# Minibinder design against holo-[acyl-carrier-protein] synthase

The target is holo-[acyl-carrier-protein] synthase from Exiguobacterium sibiricum.

Target sequence: MIFGIGLDLVELEQIRQTLERQPRIVKRVLTAEEQNRFYTLSDKRQLEYLAGRFAAKEAFVKAFGTGIGADVSWLDLEVLNEASGRPVMTGPFEGTIHLSITHSDHYAAAQVLLEKRSSDVSTNLDRN

Starting binder: GLEEAIEDLRDFFREEGADREYRELRREIARVRRAARRARSGRGRRRFKRAILRLLAELREVAERYGSNNVEVRYHISEFSDIAASLDDQ

Here is the predicted structure of the unmutated complex.
Amino acid sequence: MIFGIGLDLVELEQIRQTLERQPRIVKRVLTAEEQNRFYTLSDKRQLEYLAGRFAAKEAFVKAFGTGIGADVSWLDLEVLNEASGRPVMTGPFEGTIHLSITHSDHYAAAQVLLEKRSSDVSTNLDRN
Amino acid sequence: GLEEAIEDLRDFFREEGADREYRELRREIARVRRAARRARSGRGRRRFKRAILRLLAELREVAERYGSNNVEVRYHISEFSDIAASLDDQ
């Protein structure tokens, strides 16, 4: 059963300008593990990485629902790569979080689909 | 913390040449600062959260006129939202 879907598109130039003006965006958006990977990348790759994670986490919030008191913090979400290179998101959702990230020279985009199991026996919401 | 987030927001609007938009937020920012100084009790913390929520509502309205797709504006909205959410731990 599909709980929600979210899509976010960001301009890489806006990410670059924000990173320059608000360097704390890195530690506010990225978990410690994400930061470890981020700092191993070249400047261009850092920009794509941050933009992709920003878009992915925004897409999750849209899929999960928005609003005061229901908001999910940036650091409640983590996007790491499997050995294949495929990005996988973990976060406060009981079910499957499907994620896709893509980018071009000018944009990064991410889509999140939240899927709940149809079985009542295995359905326990962890609000954490 | 809160003062850092407010200073960053002011600097953003100044750099964008949008001082009028920042001026629209000044009253709510002052209310947030006063409420933060009084947030020692559960009642005080609820009042503080309410003040942040009012600031967020105004910021979102201003952002629509300015350009809501701007990444830095969304970053600032998220920062104040996180502060408000942190007050629910009581």
């Amino acid at each position: 059963m599909i709980f929600g879907i979210g899509l976010d598109l960001v301009e890489l130039e806006q990410i670059r300008q924000t990173l320059e003006r608000q360097p704390r965006i890195v530690k506010r958006v990225l978990t410690a593990e994400e930061q470890n990977r981020f700092y191993t990348l070249s400047d261009k790759r850092q920009l794509e990485y941050l933009a992709g994670r920003f878009a992915a986490k925004e897409a999750f919030v849209k899929a999960f629902g928005t609003g005061i008191g229901a908001d999910v913090s940036w650091l409640d979400l983590e996007v790491l790569n499997e050995a294949s290179g495929r990005p996988v998101m973990t976060g406060p959702f009981e079910g499957t979080i499907h994620l896709s990230i893509t980018h071009s020279d000018h944009y990064a985009a991410a889509q999140v689909l939240l899927e709940k199991r149809s079985s009542d026996v295995s359905t326990n919401l962890d609000r954490n | 913390g809160l003062e850092e987030a407010i200073e960053d927001l002011r600097d953003f609007f100044r750099e964008e040449g949008a001082d009028r938009e920042y001026r629209e937020l000044r009253r709510e920012i002052a209310r947030v600062r006063r409420a933060a100084r009084r947030a020692r009790s559960g009642r005080g913390r609820r009042r503080f959260k309410r003040a942040i929520l009012r600031l967020l509502a105004e910021l979102r309205e201003v952002a629509e006129r300015y350009g809501s797709n701007n990444v830095e504006v969304r970053y600032h909205i998220s920062e104040f939202s996180d502060i408000a959410a942190s007050l629910d731990d009581q």

All structures and binding outcomes here are computed, not measured.

## 1. E79R

Consider E79R, in binder helix 4. Relative to the starting design, predicted affinity is essentially unchanged. E79 forms a salt bridge with target R28; arginine still packs there but brings like charges together. Binder D8 also loses its bridge to target R24. The contacts do not explain this tolerance, and the starting design remains the baseline.

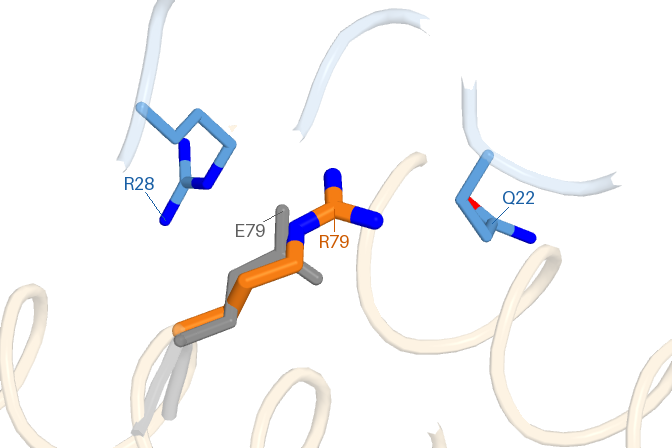
E79R near target Q22 and R28, with the old side chain gray, the new one orange and target residues blue. Dashes in these pictures mark polar contacts in a single prediction; the text counts only contacts that most of the models share.

## 2. F12M and E72I

Modeling suggests that, with F12M in helix 1 and E72I in helix 4, the binder loses affinity. Either residue at 12 only grazes target R21. E72 packs against target T18 and Q22, bridges to R21 and hydrogen-bonds to Q22, whereas isoleucine keeps only the Q22 packing. Losing those polar partners may outweigh the salt bridges gained elsewhere. Neither swap is kept.

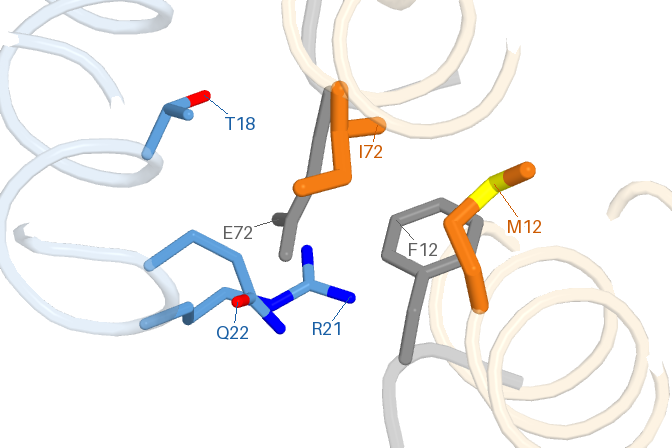
E72I and F12M with target T18, R21 and Q22.

## 3. D11T, Y75F and D82E

D11T in helix 1, with Y75F and D82E in helix 4, is expected to strengthen the complex. Position 11 has no lasting contact either way. Y75 rests against target Q22, I25 and R28; phenylalanine, lacking the hydroxyl, contacts R24, I25, R28 and V29. D82 scarcely reaches the target, but the longer glutamate bridges to R28, packs against G69 and S73, and hydrogen-bonds to the W74 backbone. Binder R74 and E79 add bridges to target E58 and R24, respectively. Credit cannot be divided here, and all three swaps enter the baseline.

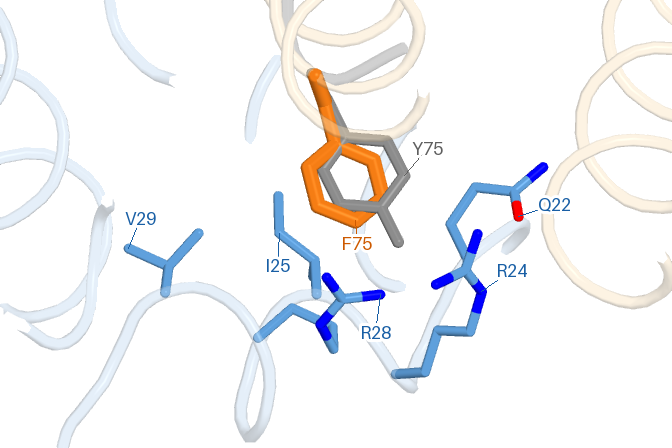
Y75F with target Q22, R24, I25, R28 and V29.

## 4. A5D, N69Q and F75V

Consider A5D in helix 1, N69Q in a loop and F75V in helix 4. Predicted affinity falls relative to the baseline. D5 bridges to target R24 and R28, where alanine hardly reached, and position 69 stays marginal to target Q14. Valine at 75 keeps target I25 and picks up F54 but gives up R24, R28 and V29. It may be too small to replace the ring. The set is dropped.

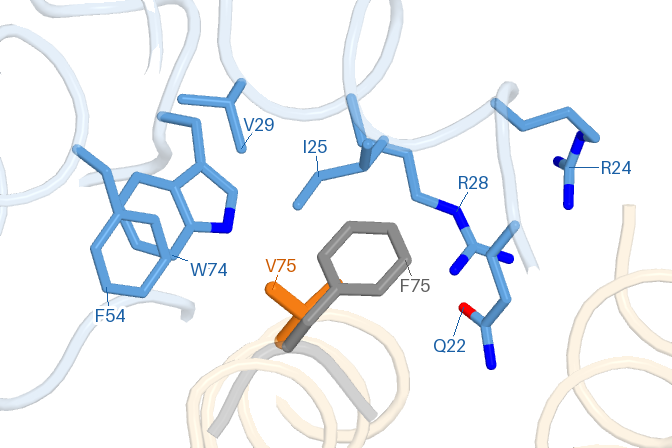
F75V with target R24, I25, R28, V29 and F54.

## 5. D8G

Modeling suggests that, with D8G in helix 1, the binder gains a great deal of affinity. The aspartate packs against target Q22 and R24 and bridges to R24. Glycine sheds all of that, retaining only a backbone hydrogen bond to Q22. The contacts alone do not explain the gain; perhaps having no side chain lets helix 1 settle more comfortably against the target. G8 joins the baseline.

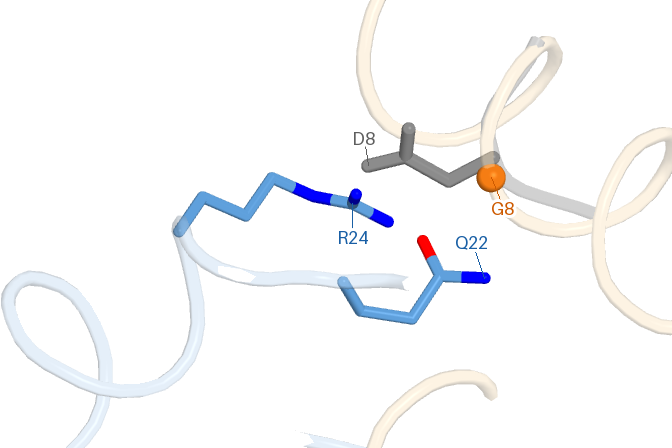
D8G beside target Q22 and R24.

## 6. N70S, V71Q and H76R

N70S in the loop, with V71Q and H76R in helix 4, is expected to weaken the complex greatly. No reliable binding arrangement emerges, so the new contacts are unknown. In the baseline, N70 skims target Q14, H76 leans on Q22, and V71 nestles among V10, Q14, I15, T18 and F54. A longer, polar glutamine may suit that largely hydrophobic site poorly, and R76 adds positive charge near the target's arginines. The baseline stands.

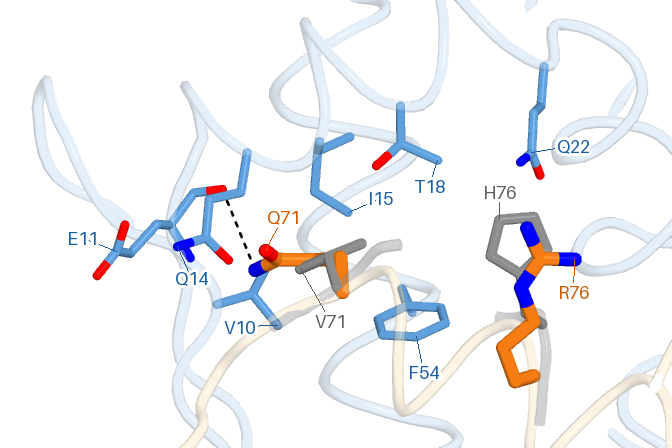
V71Q and H76R with target V10, Q14, I15, T18, Q22 and F54.

## 7. F12K, S78D and A85P

Consider F12K in helix 1, with S78D and A85P in helix 4. Predicted affinity drops sharply, and the binder's placement is again uncertain. F12 and A85 were peripheral, while S78 packed against target I68 and W74 and hydrogen-bonded to W74. Aspartate would put charge against those hydrophobic groups, and proline can disrupt a helix, but either explanation is conjecture. None is retained.

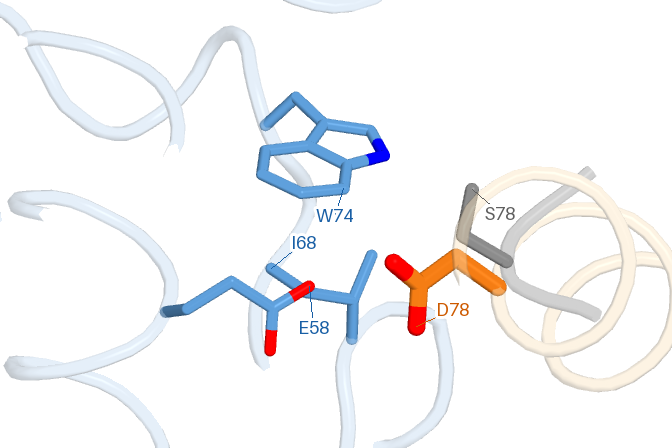
S78D with target E58, I68 and W74.

## 8. V71I and E79Y

Modeling suggests that, with V71I and E79Y in helix 4, the binder loses much of its affinity. Although larger than valine, I71 loses target I15 and T18, keeping V10, Q14 and F54. Y79 packs against target R28 but cannot replace glutamate's bridges to R24 and R28. Binder R74 and F75 lose packing too, hinting at a poorer fit along the helix. Both swaps are discarded.

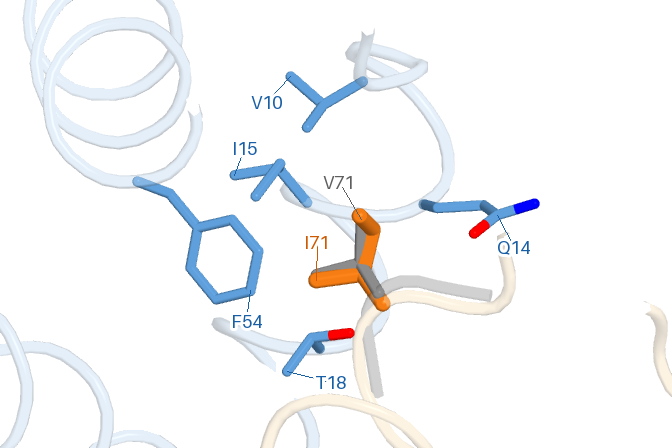
V71I with target V10, Q14, I15, T18 and F54.

## 9. G8A

G8A, in helix 1, is expected to weaken the complex. Alanine only brushes target Q22 and R24, and glycine's backbone hydrogen bond to Q22 disappears, although binder E15 gains a bridge to target R21. This single swap suggests that even a methyl group hinders the close approach. Glycine stays.

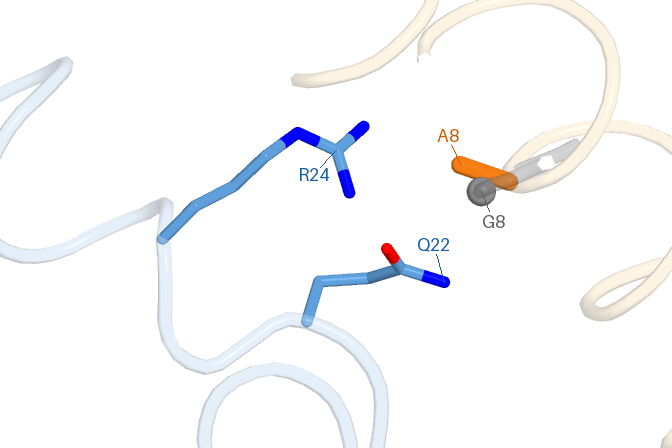
G8A beside target Q22 and R24.

## 10. S78M, S81L and A85V

Consider S78M, S81L and A85V, all in helix 4. Predicted affinity is much lower than the baseline's. Methionine still touches target W74 but loses serine's hydrogen bond to it and the packing against I68. L81 and V85, like their predecessors, barely reach the target loop around I68 to A70, and binder F75 loses target V29. The added bulk apparently buys no useful packing, so the baseline is unchanged.

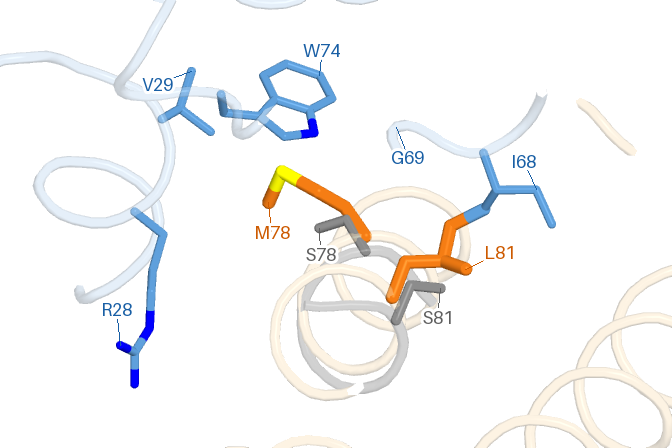
S78M and S81L with target V29, I68, G69 and W74.

## 11. E79D and E82R

Modeling suggests that, with E79D and E82R in helix 4, the binder loses substantial affinity. The shorter D79 bridges to target R28 but no longer to R24. R82 puts positive charge near R28 and forfeits glutamate's packing against target I68 and S73 and its hydrogen bond to the W74 backbone. Binder S78 also loses its hydrogen bond. Reduced reach and repulsion may both contribute, and the glutamates stay.

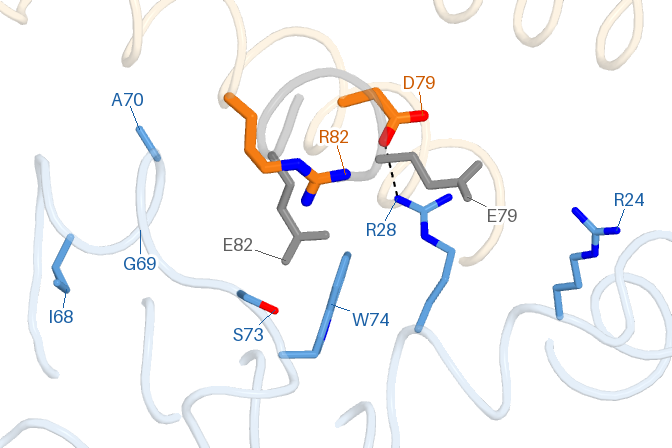
E82R and E79D with target R24, R28, I68, S73 and W74.

## 12. G8Q, E72W and R74K

G8Q in helix 1, with E72W and R74K in helix 4, is expected to weaken the complex considerably. Q8 hydrogen-bonds to target Q22 and R24, but in place of glycine's backbone bond. W72 makes only glancing contact where glutamate bonded to target R21 and Q22. K74 keeps arginine's bridge to target D8 but not the one to E58, perhaps because lysine's compact charged tip spans the two acids less well. All three are dropped.

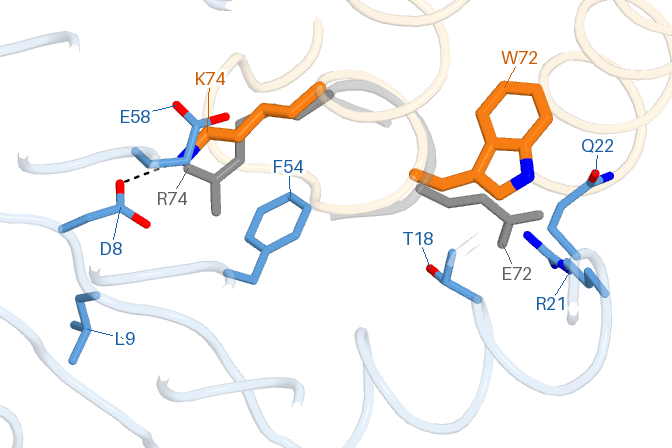
R74K and E72W with target D8, T18, R21, Q22, F54 and E58.

## 13. N70H and H76L

Consider N70H in the loop and H76L in helix 4. Predicted affinity rises above the baseline's. H70 packs against target Q14, which asparagine merely skimmed. L76 touches target Q22 and R24 only lightly, giving up histidine's packing on Q22, while binder E72 gains packing against target R21. The new ring contact or leucine's preference for helices could help, but neither swap is tested alone. Both enter the baseline.

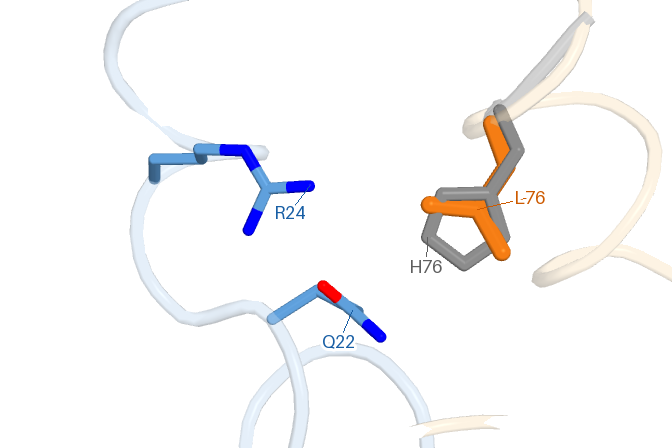
H76L beside target Q22 and R24.

## 14. F75Y

Modeling suggests that, with F75Y in helix 4, the binder suffers a large loss of affinity. The ring still contacts target Q22, I25, R28 and V29, but both it and binder E79 lose packing against R24. The only chemical change is a hydroxyl, which may be costly to accommodate near hydrophobic I25 and V29. This isolates a predicted preference for phenylalanine, which stays.

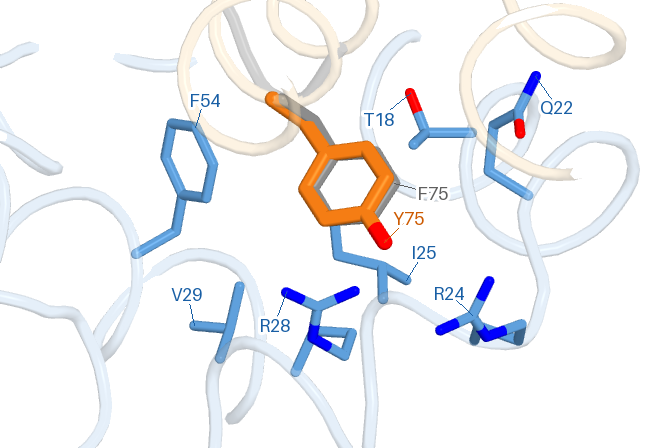
F75Y with target Q22, R24, I25, R28 and V29.

## 15. E4R and G8R

E4R and G8R, both in helix 1, are expected to weaken the complex markedly. E4 packed against target R24 and bridged to R28, and R4 does neither. R8 packs against and hydrogen-bonds to target Q22, replacing glycine's backbone bond. Both arginines sit near target R24, so repulsion is a plausible cause, along with bulk at position 8. Neither is adopted.

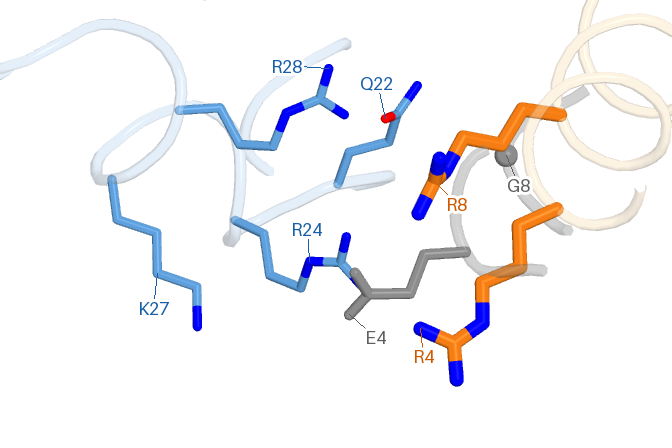
G8R and E4R with target Q22, R24, K27 and R28.

## 16. E15Q, E72T and L76S

Consider E15Q in helix 1, with E72T and L76S in helix 4. Predicted affinity is lowered. Q15 adds a hydrogen bond to its packing against target R21. The short T72 hydrogen-bonds to target T18 but abandons R21 and Q22, and S76 loses leucine's light contacts. Binder E16's bridge to R21 and G8's bond to Q22 also vanish. The new bonds seemingly fail to compensate, and the baseline holds.

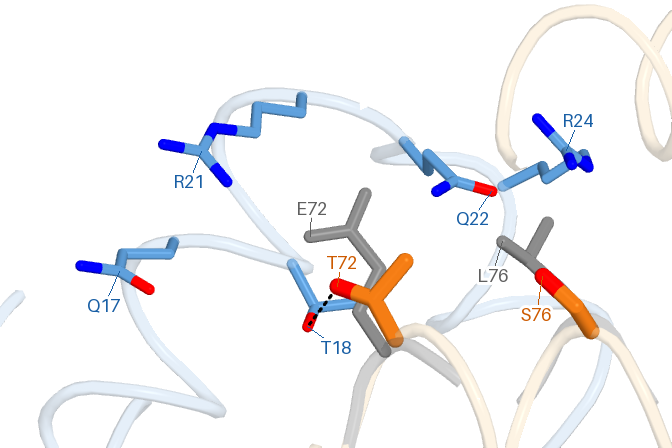
E72T and L76S with target T18, R21, Q22 and R24.

## 17. V71S, L76I and S78A

Modeling suggests that, with V71S, L76I and S78A in helix 4, the binder loses affinity. S71 adds a hydrogen bond to the backbone of target Q14 and keeps I15 and F54, but loses packing against V10 and Q14. I76 is as peripheral as leucine. A78 preserves packing against target I68 and W74 without serine's hydrogen bond. The losses at 71 and 78 are plausible causes, and the set is dropped.

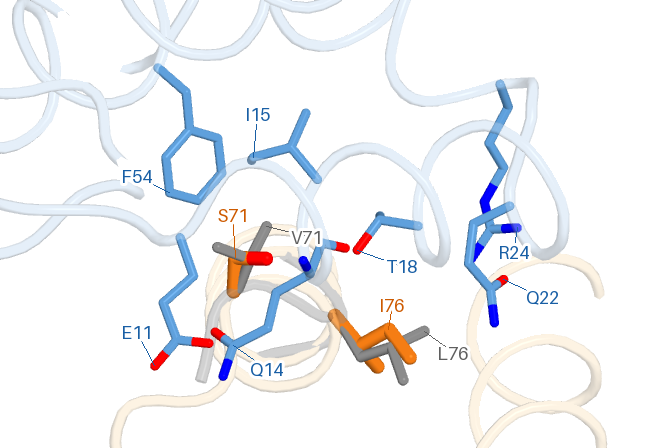
V71S and L76I with target Q14, I15, Q22, R24 and F54.

## The final design

The best design is the baseline from round 13, carrying D8G, D11T, N70H, Y75F, H76L and D82E. It is predicted to bind far better than the starting design, with a confidently modeled interface.

Final binder: GLEEAIEGLRTFFREEGADREYRELRREIARVRRAARRARSGRGRRRFKRAILRLLAELREVAERYGSNHVEVRFLISEFSEIAASLDDQ

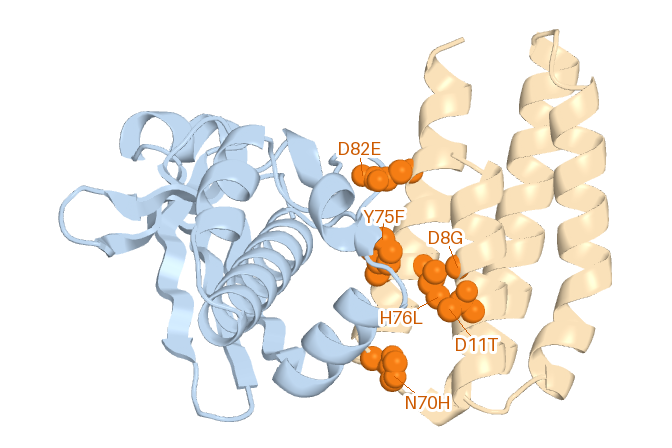
The final complex, with the target pale blue, the binder pale orange and side chains that differ from the start as orange spheres.

## What this target wants

The predictions favor an interface carried by binder helix 4, with support from helix 1. Single swaps give the clearest guidance: phenylalanine at 75, against target I25, V29 and the neighboring arginines, and glycine at 8, whose backbone bonds to target Q22.

Grouped swaps give more tentative preferences. The predictions favor a compact hydrophobic valine at 71, against target V10, I15 and F54, and a small hydrogen-bonding serine at 78, beside target W74. Binder R74 spans target D8 and E58. Glutamate suits position 72, pairing with target R21 and Q22, and position 82, reaching the target's W74 backbone. Binder E4 and E79 complement target R24 and R28, although E79R is tolerated in the starting design. H70 and L76 are favored as a pair.

The predictions argue against a side chain at 8, tyrosine at 75, extra bulk around 78, and positive charge at 4 or 82. Extra salt bridges and hydrogen bonds are no guarantee of a predicted gain, especially when they come with lost packing at 71 or 75.